Interviewer: The target is large ribosomal subunit protein eL27 from Caenorhabditis elegans: MGKIMKPGKVVLVLRGKYAGRKAVVVKQQDEGVSDRTYPHAIIAGIDRYPLKVTKDMGKKKIEKRNKLKPFLKVVSYTHLLPTRYSVDVAFDKTNINKEALKAPSKKRKALVEVKSKFEERYKTGKNKWFFTKLRF

The starting minibinder is: SNEERMARLKEQARPAVERLRAEVEEVLGQLPVSEEYKEEAREIVEMAVNLAFQIASHFGLNEAEVVALLKEYERDIVKLVRAQAAKQ

Designer: Every structure and binding outcome here is a prediction from a modelled interface, not a measurement.

Interviewer: The first candidate is M47W+L51E, in binder helix 2. Met47 touches target Leu12, Leu81 and Thr83, and Leu51 touches target Leu81 and Pro82. What happens?

Designer: Predicted binding hardly changes, so the start remains the current lead. Both replacements keep those contacts, which may explain the tie, although Trp47 also reaches target Trp129.

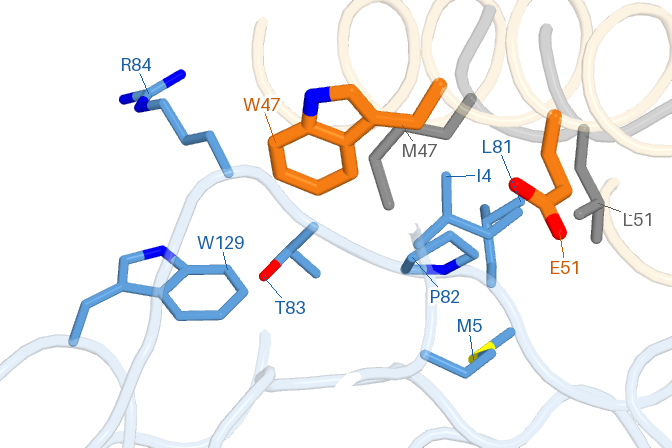
M47W+L51E near target Leu81, Pro82 and Trp129, with old side chains gray, new ones orange and target residues blue. Each close-up shows one of several predicted models, with close polar atoms joined by dashes; the text counts only contacts that most of the models share.

Interviewer: And E40Q+V81Y? Glu40, in helix 2, lies against target Leu134, Arg135 and Phe136, hydrogen-bonding to Arg135's backbone. Val81, in helix 3, touches target Phe136.

Designer: It is predicted to bind slightly worse and is dropped. Gln40 keeps the hydrogen bond but loses the packing against Arg135, while Tyr81 still meets Phe136. Lost charge or added bulk could be responsible.

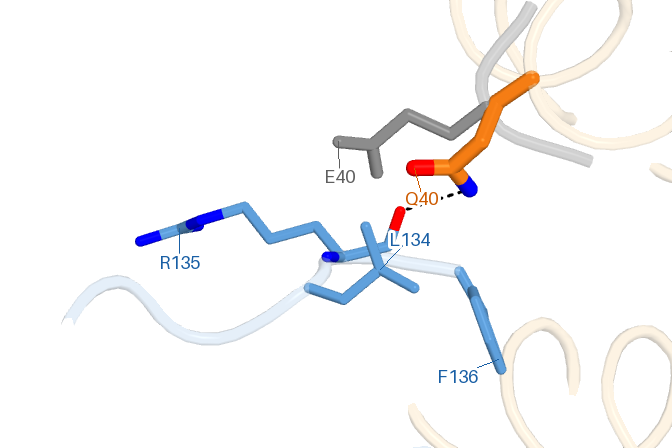
E40Q beside target Leu134, Arg135 and Phe136.

Interviewer: What about I44M+F59Q, in helix 2? Ile44 touches target Phe136, and Phe59 rests against target Met1, Tyr38 and Pro39.

Designer: This one is predicted to bind far worse. Met44 adds target Leu81, but Gln59 only grazes the loop around Tyr38. Losing an aromatic ring there is a plausible cause, though the substitutions aren't separated.

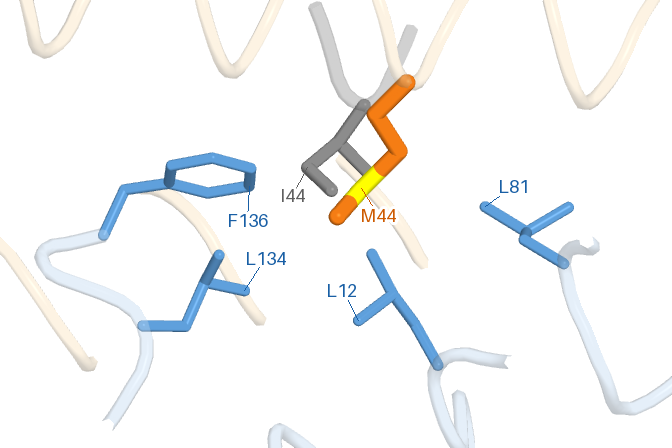
I44M among target Leu12, Leu81 and Phe136.

Interviewer: E40R+M47L+I55L changes Glu40, by target Arg135, and Met47, by target Leu81, along with helix 2's Ile55, which touches target Tyr38 and Thr78.

Designer: It is predicted to bind slightly better and becomes the current lead. Arg40 keeps the backbone hydrogen bond, Leu47 touches only Leu81, and Leu55 only Thr78. These reduced contacts don't explain the gain.

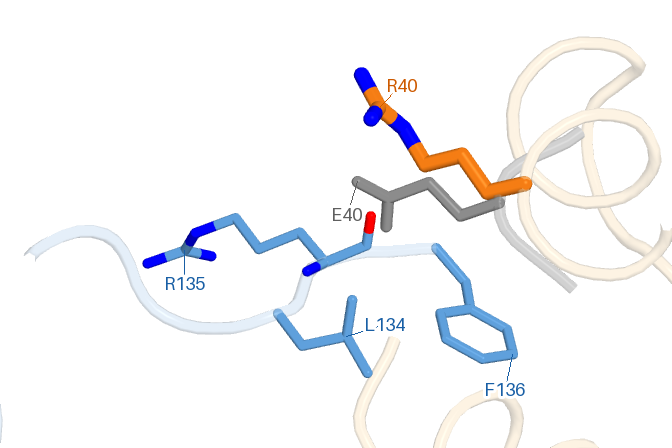
E40R beside target Leu134, Arg135 and Phe136.

Interviewer: How about I44M+H58Y+Q88W? Ile44 meets target Phe136, which the binder's terminal Gln88 skims. His58, in helix 2, brushes target Met1 and Ile4.

Designer: The prediction is about level, so the lead stays. On the target, Met44 adds Leu81, Tyr58 meets Met1 and Trp88 meets Arg135. Losing binder Arg40's hydrogen bond may offset these additions.

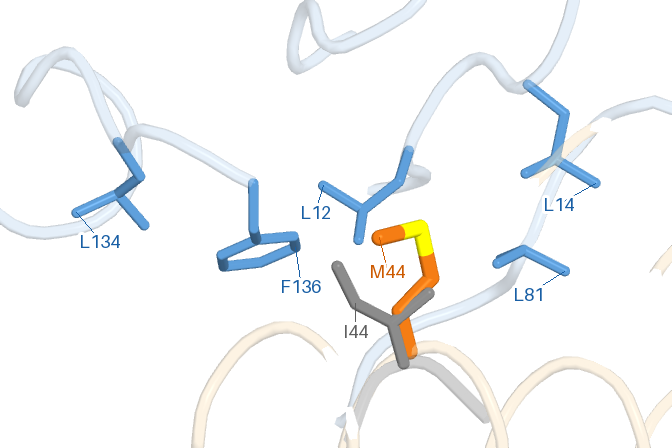
I44M with target Leu14, Leu81 and Phe136.

Interviewer: Next is L51M+E72Q. Leu51 sits on target Leu81 and Pro82, and helix 3's Glu72 forms a salt bridge with target Arg15.

Designer: This candidate is predicted to bind better and takes the lead. Met51 keeps both contacts and adds target Ile4 and Tyr77, while Gln72 gives up the bridge. Methionine's longer, flexible chain may fill this hydrophobic patch more fully, but the gain belongs to the pair.

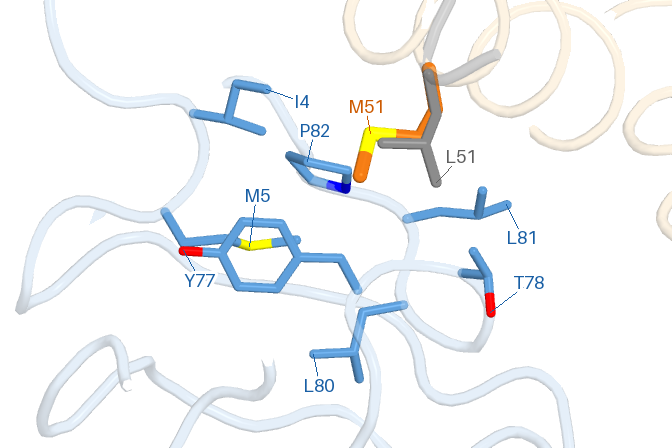
L51M among target Ile4, Tyr77, Leu81 and Pro82.

Interviewer: And E36M+Q84K? Glu36, in helix 2, has no stable partner here, and helix 3's Gln84 touches target Phe136.

Designer: Predicted binding is similar, and neither is kept. Met36 finds no partner either. Lys84 adds a hydrogen bond to target Leu134's backbone, perhaps worth little in competition with water.

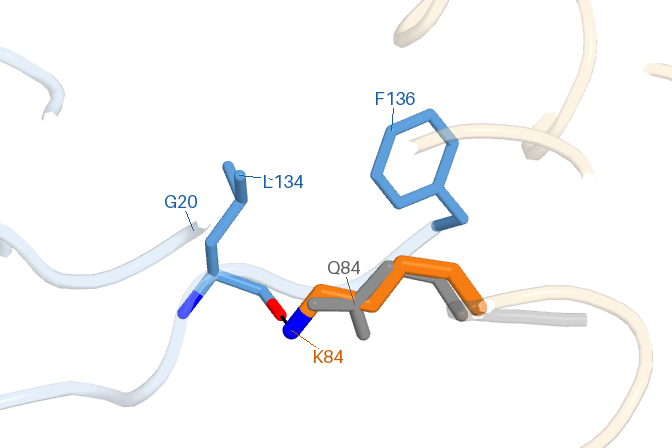
Q84K near target Gly20, Leu134 and Phe136.

Interviewer: What of Y37F+E65Q? Tyr37, in helix 2, leans on target Phe136, and helix 3's Glu65 grazes target Arg36.

Designer: No real change is predicted, so the lead holds. Phe37 keeps the contact, suggesting the hydroxyl is dispensable, and Gln65 has no lasting contact.

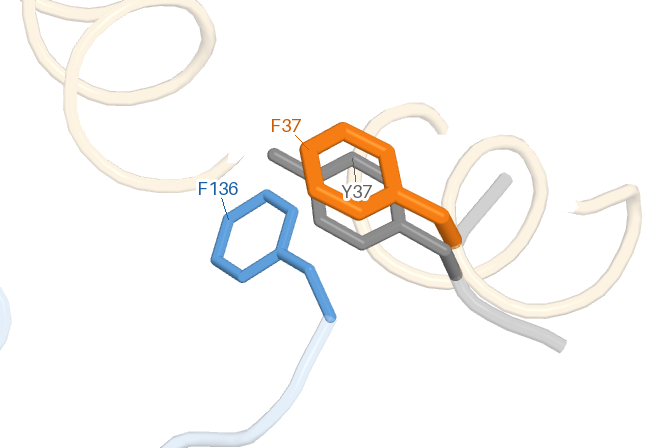
Y37F beside target Phe136.

Interviewer: Suppose they're combined as Y37F+E65Q+Q84K, replacing two neighbours of target Phe136 and the glutamate near target Arg36?

Designer: That is also predicted to bind about as well as the lead, which stays. Phe37 and Lys84 repeat their contacts, and Gln65 skims target Asp35. Combining them appears to add nothing.

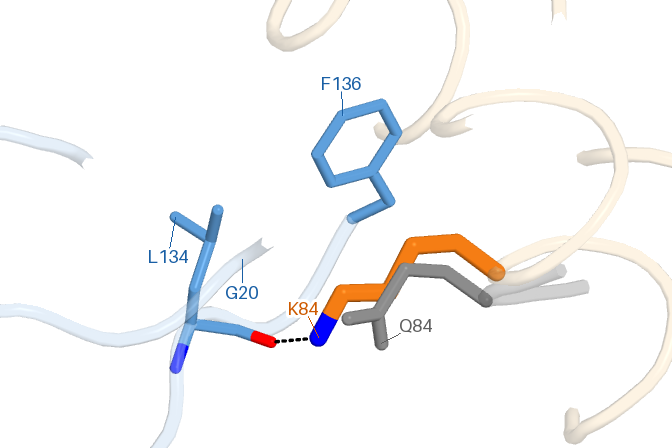
Q84K with target Gly20, Leu134 and Phe136.

Interviewer: Then R40E+L55Q? In the current lead, Arg40 touches target Phe136, and Leu55 touches target Tyr38 and Tyr77.

Designer: It's a predicted tie and isn't carried forward. Glu40 gains target Leu134 and the hydrogen bond to Arg135's backbone, while polar Gln55 makes only glancing contacts. The effects may cancel.

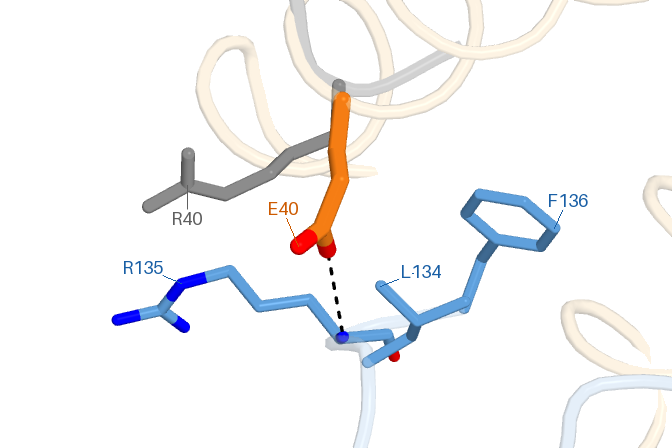
R40E beside target Leu134, Arg135 and Phe136.

Interviewer: How does M51L+V81Y fare? Met51 spans target Ile4, Tyr77, Leu81 and Pro82, and Val81 touches target Phe136.

Designer: It is predicted to bind far worse. Leu51 retains only Pro82, and binder Leu47 and Ala48 lose target Leu81. Tyr81 still meets Phe136. A shorter chain at one site and a bulkier one at the other may together shift the helices.

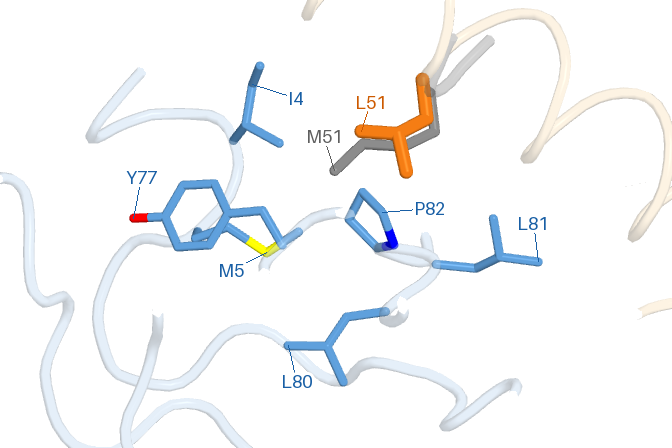
M51L among target Ile4, Tyr77, Leu81 and Pro82.

Interviewer: And R40T+E65Q? Arg40 rests on target Phe136, while Glu65 brushes target Arg36.

Designer: The pair is predicted to bind better and becomes the current lead. Thr40 touches target Leu134 and Phe136 and hydrogen-bonds to Arg135's backbone, while binder Glu36 gains a salt bridge to that arginine. Gln65 has no stable partner. Removing a positive charge beside Arg135 may contribute, though R40T never appears alone.

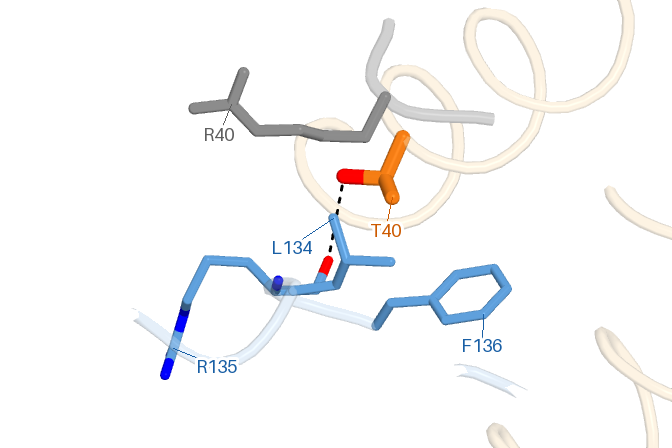
R40T beside target Leu134, Arg135 and Phe136.

Interviewer: Consider Y37F+T40E+H58Y. Tyr37 touches target Phe136, Thr40 has the contacts you just described, and His58 meets target Met1 and Ile4.

Designer: Predicted binding stays level, and the lead is unchanged. Phe37 keeps Phe136, and Tyr58 keeps only Met1. Glu40 forms a salt bridge with target Arg135 as binder Glu36 loses its own, possibly an even exchange.

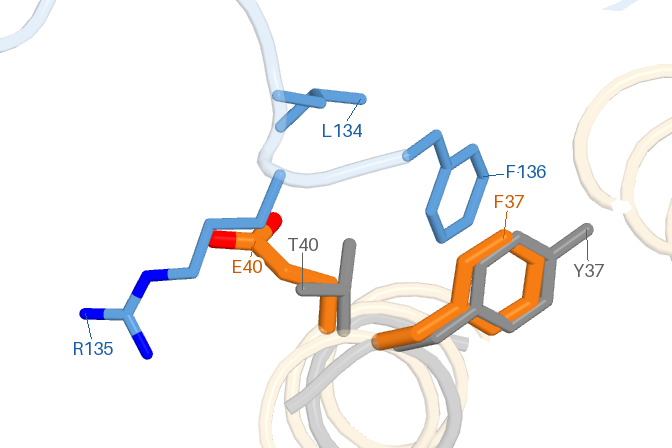
T40E+Y37F near target Leu134, Arg135 and Phe136.

Interviewer: What about M51L+V81I+Q84E? Met51 covers its hydrophobic patch, while Gln84 touches target Phe136 and Val81 now only grazes it.

Designer: It is predicted to bind much the same and isn't adopted. Leu51 loses target Ile4 and Tyr77 but holds Leu81 and Pro82 and adds Thr78. Binder Ile81 and Glu84 match their predecessors' contacts. Leucine thus seems tolerable, so the large drop with M51L+V81Y probably depended on its surroundings.

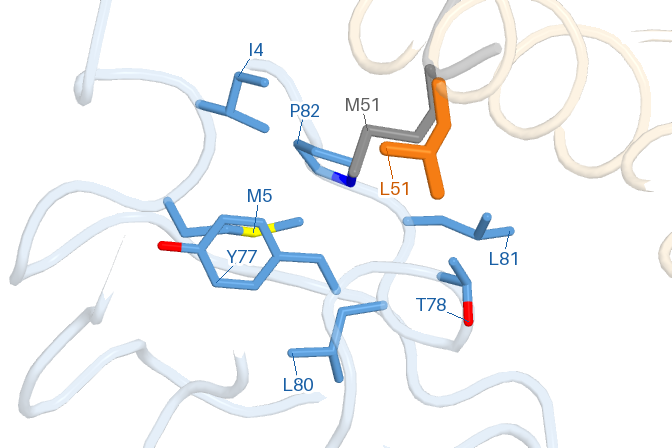
M51L with target Thr78, Leu81 and Pro82.

Interviewer: And T40E+M51W+H58F? Thr40 holds the target's C-terminal end, Met51 the patch around target Pro82, and His58 target Met1 and Ile4.

Designer: The prediction barely moves, so the lead stands. Trp51 adds target Met1 and Met5, plus hydrogen bonds to the backbones of target Tyr77 and Leu80. Glu40 loses target Phe136, Phe58 loses Ile4, and binder Glu36 loses its bridge, which may balance the gains.

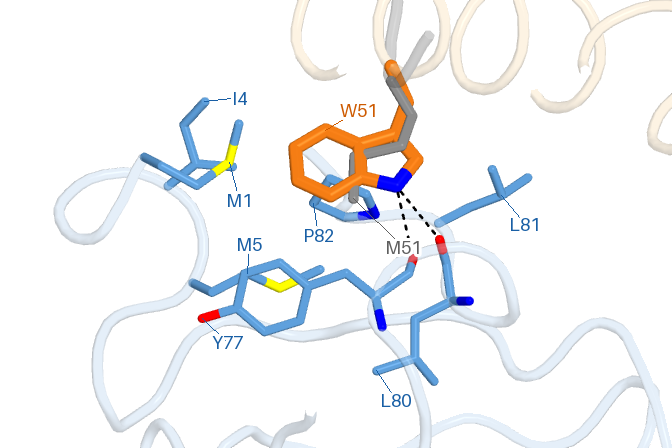
M51W among target Met1, Met5, Tyr77 and Leu80.

Interviewer: How about H58Y+Q72E+Q84K? His58 touches target Met1 and Ile4, Gln72 target Arg15, and Gln84 target Phe136.

Designer: Predicted binding is comparable, and none is kept. Glu72 restores the Arg15 salt bridge, but Tyr58 loses Ile4 and Lys84 sits near target Arg21, where repulsion could offset any benefit.

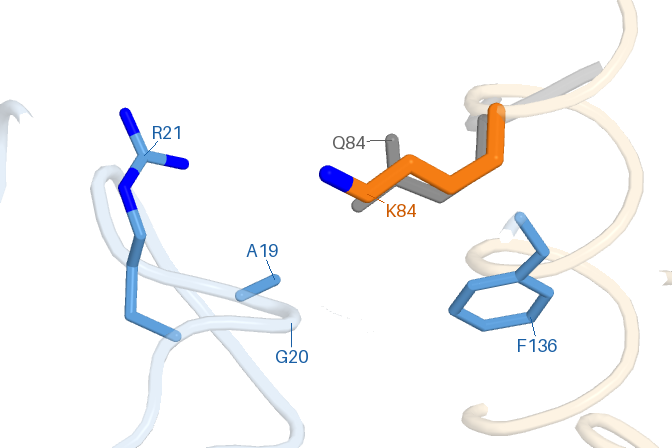
Q84K near target Arg21 and Phe136.

Interviewer: Which candidate comes out best overall?

Designer: The one carrying E40T+M47L+L51M+I55L+E65Q+E72Q, which is predicted to bind far better than the start, with a confidently modelled interface: SNEERMARLKEQARPAVERLRAEVEEVLGQLPVSEEYKETAREIVELAVNMAFQLASHFGLNEAQVVALLKQYERDIVKLVRAQAAKQ

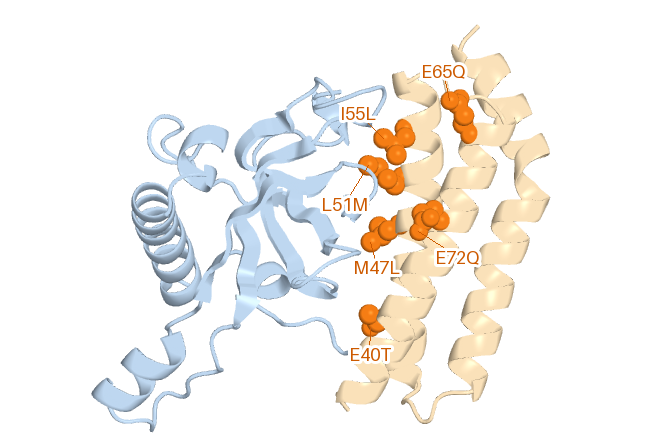
The final complex, with the target pale blue, the binder pale orange and side chains that differ from the start as orange spheres.

Interviewer: So what does this target want from a binder?

Designer: The predictions favor hydrophobic packing along helix 2: Leu47 and Ala48 on target Leu81, flexible Met51 reaching target Ile4, Tyr77 and Pro82, and Leu55 and aromatic Phe59 on target Tyr38. Binder Tyr37, Ile44, Leu80 and Gln84 surround target Phe136, and binder Tyr73 covers target Leu14 and Leu81.

They also favor a small polar residue at binder position 40, hydrogen-bonding to the target backbone, with acidic Glu36 and Asp76 facing target Arg135 and Arg15 respectively. They caution against glutamine at binder position 59 and tyrosine at 81, although neither appears alone. Candidates with larger rings at 47, 51 or 58 show no predicted advantage, even when they add contacts.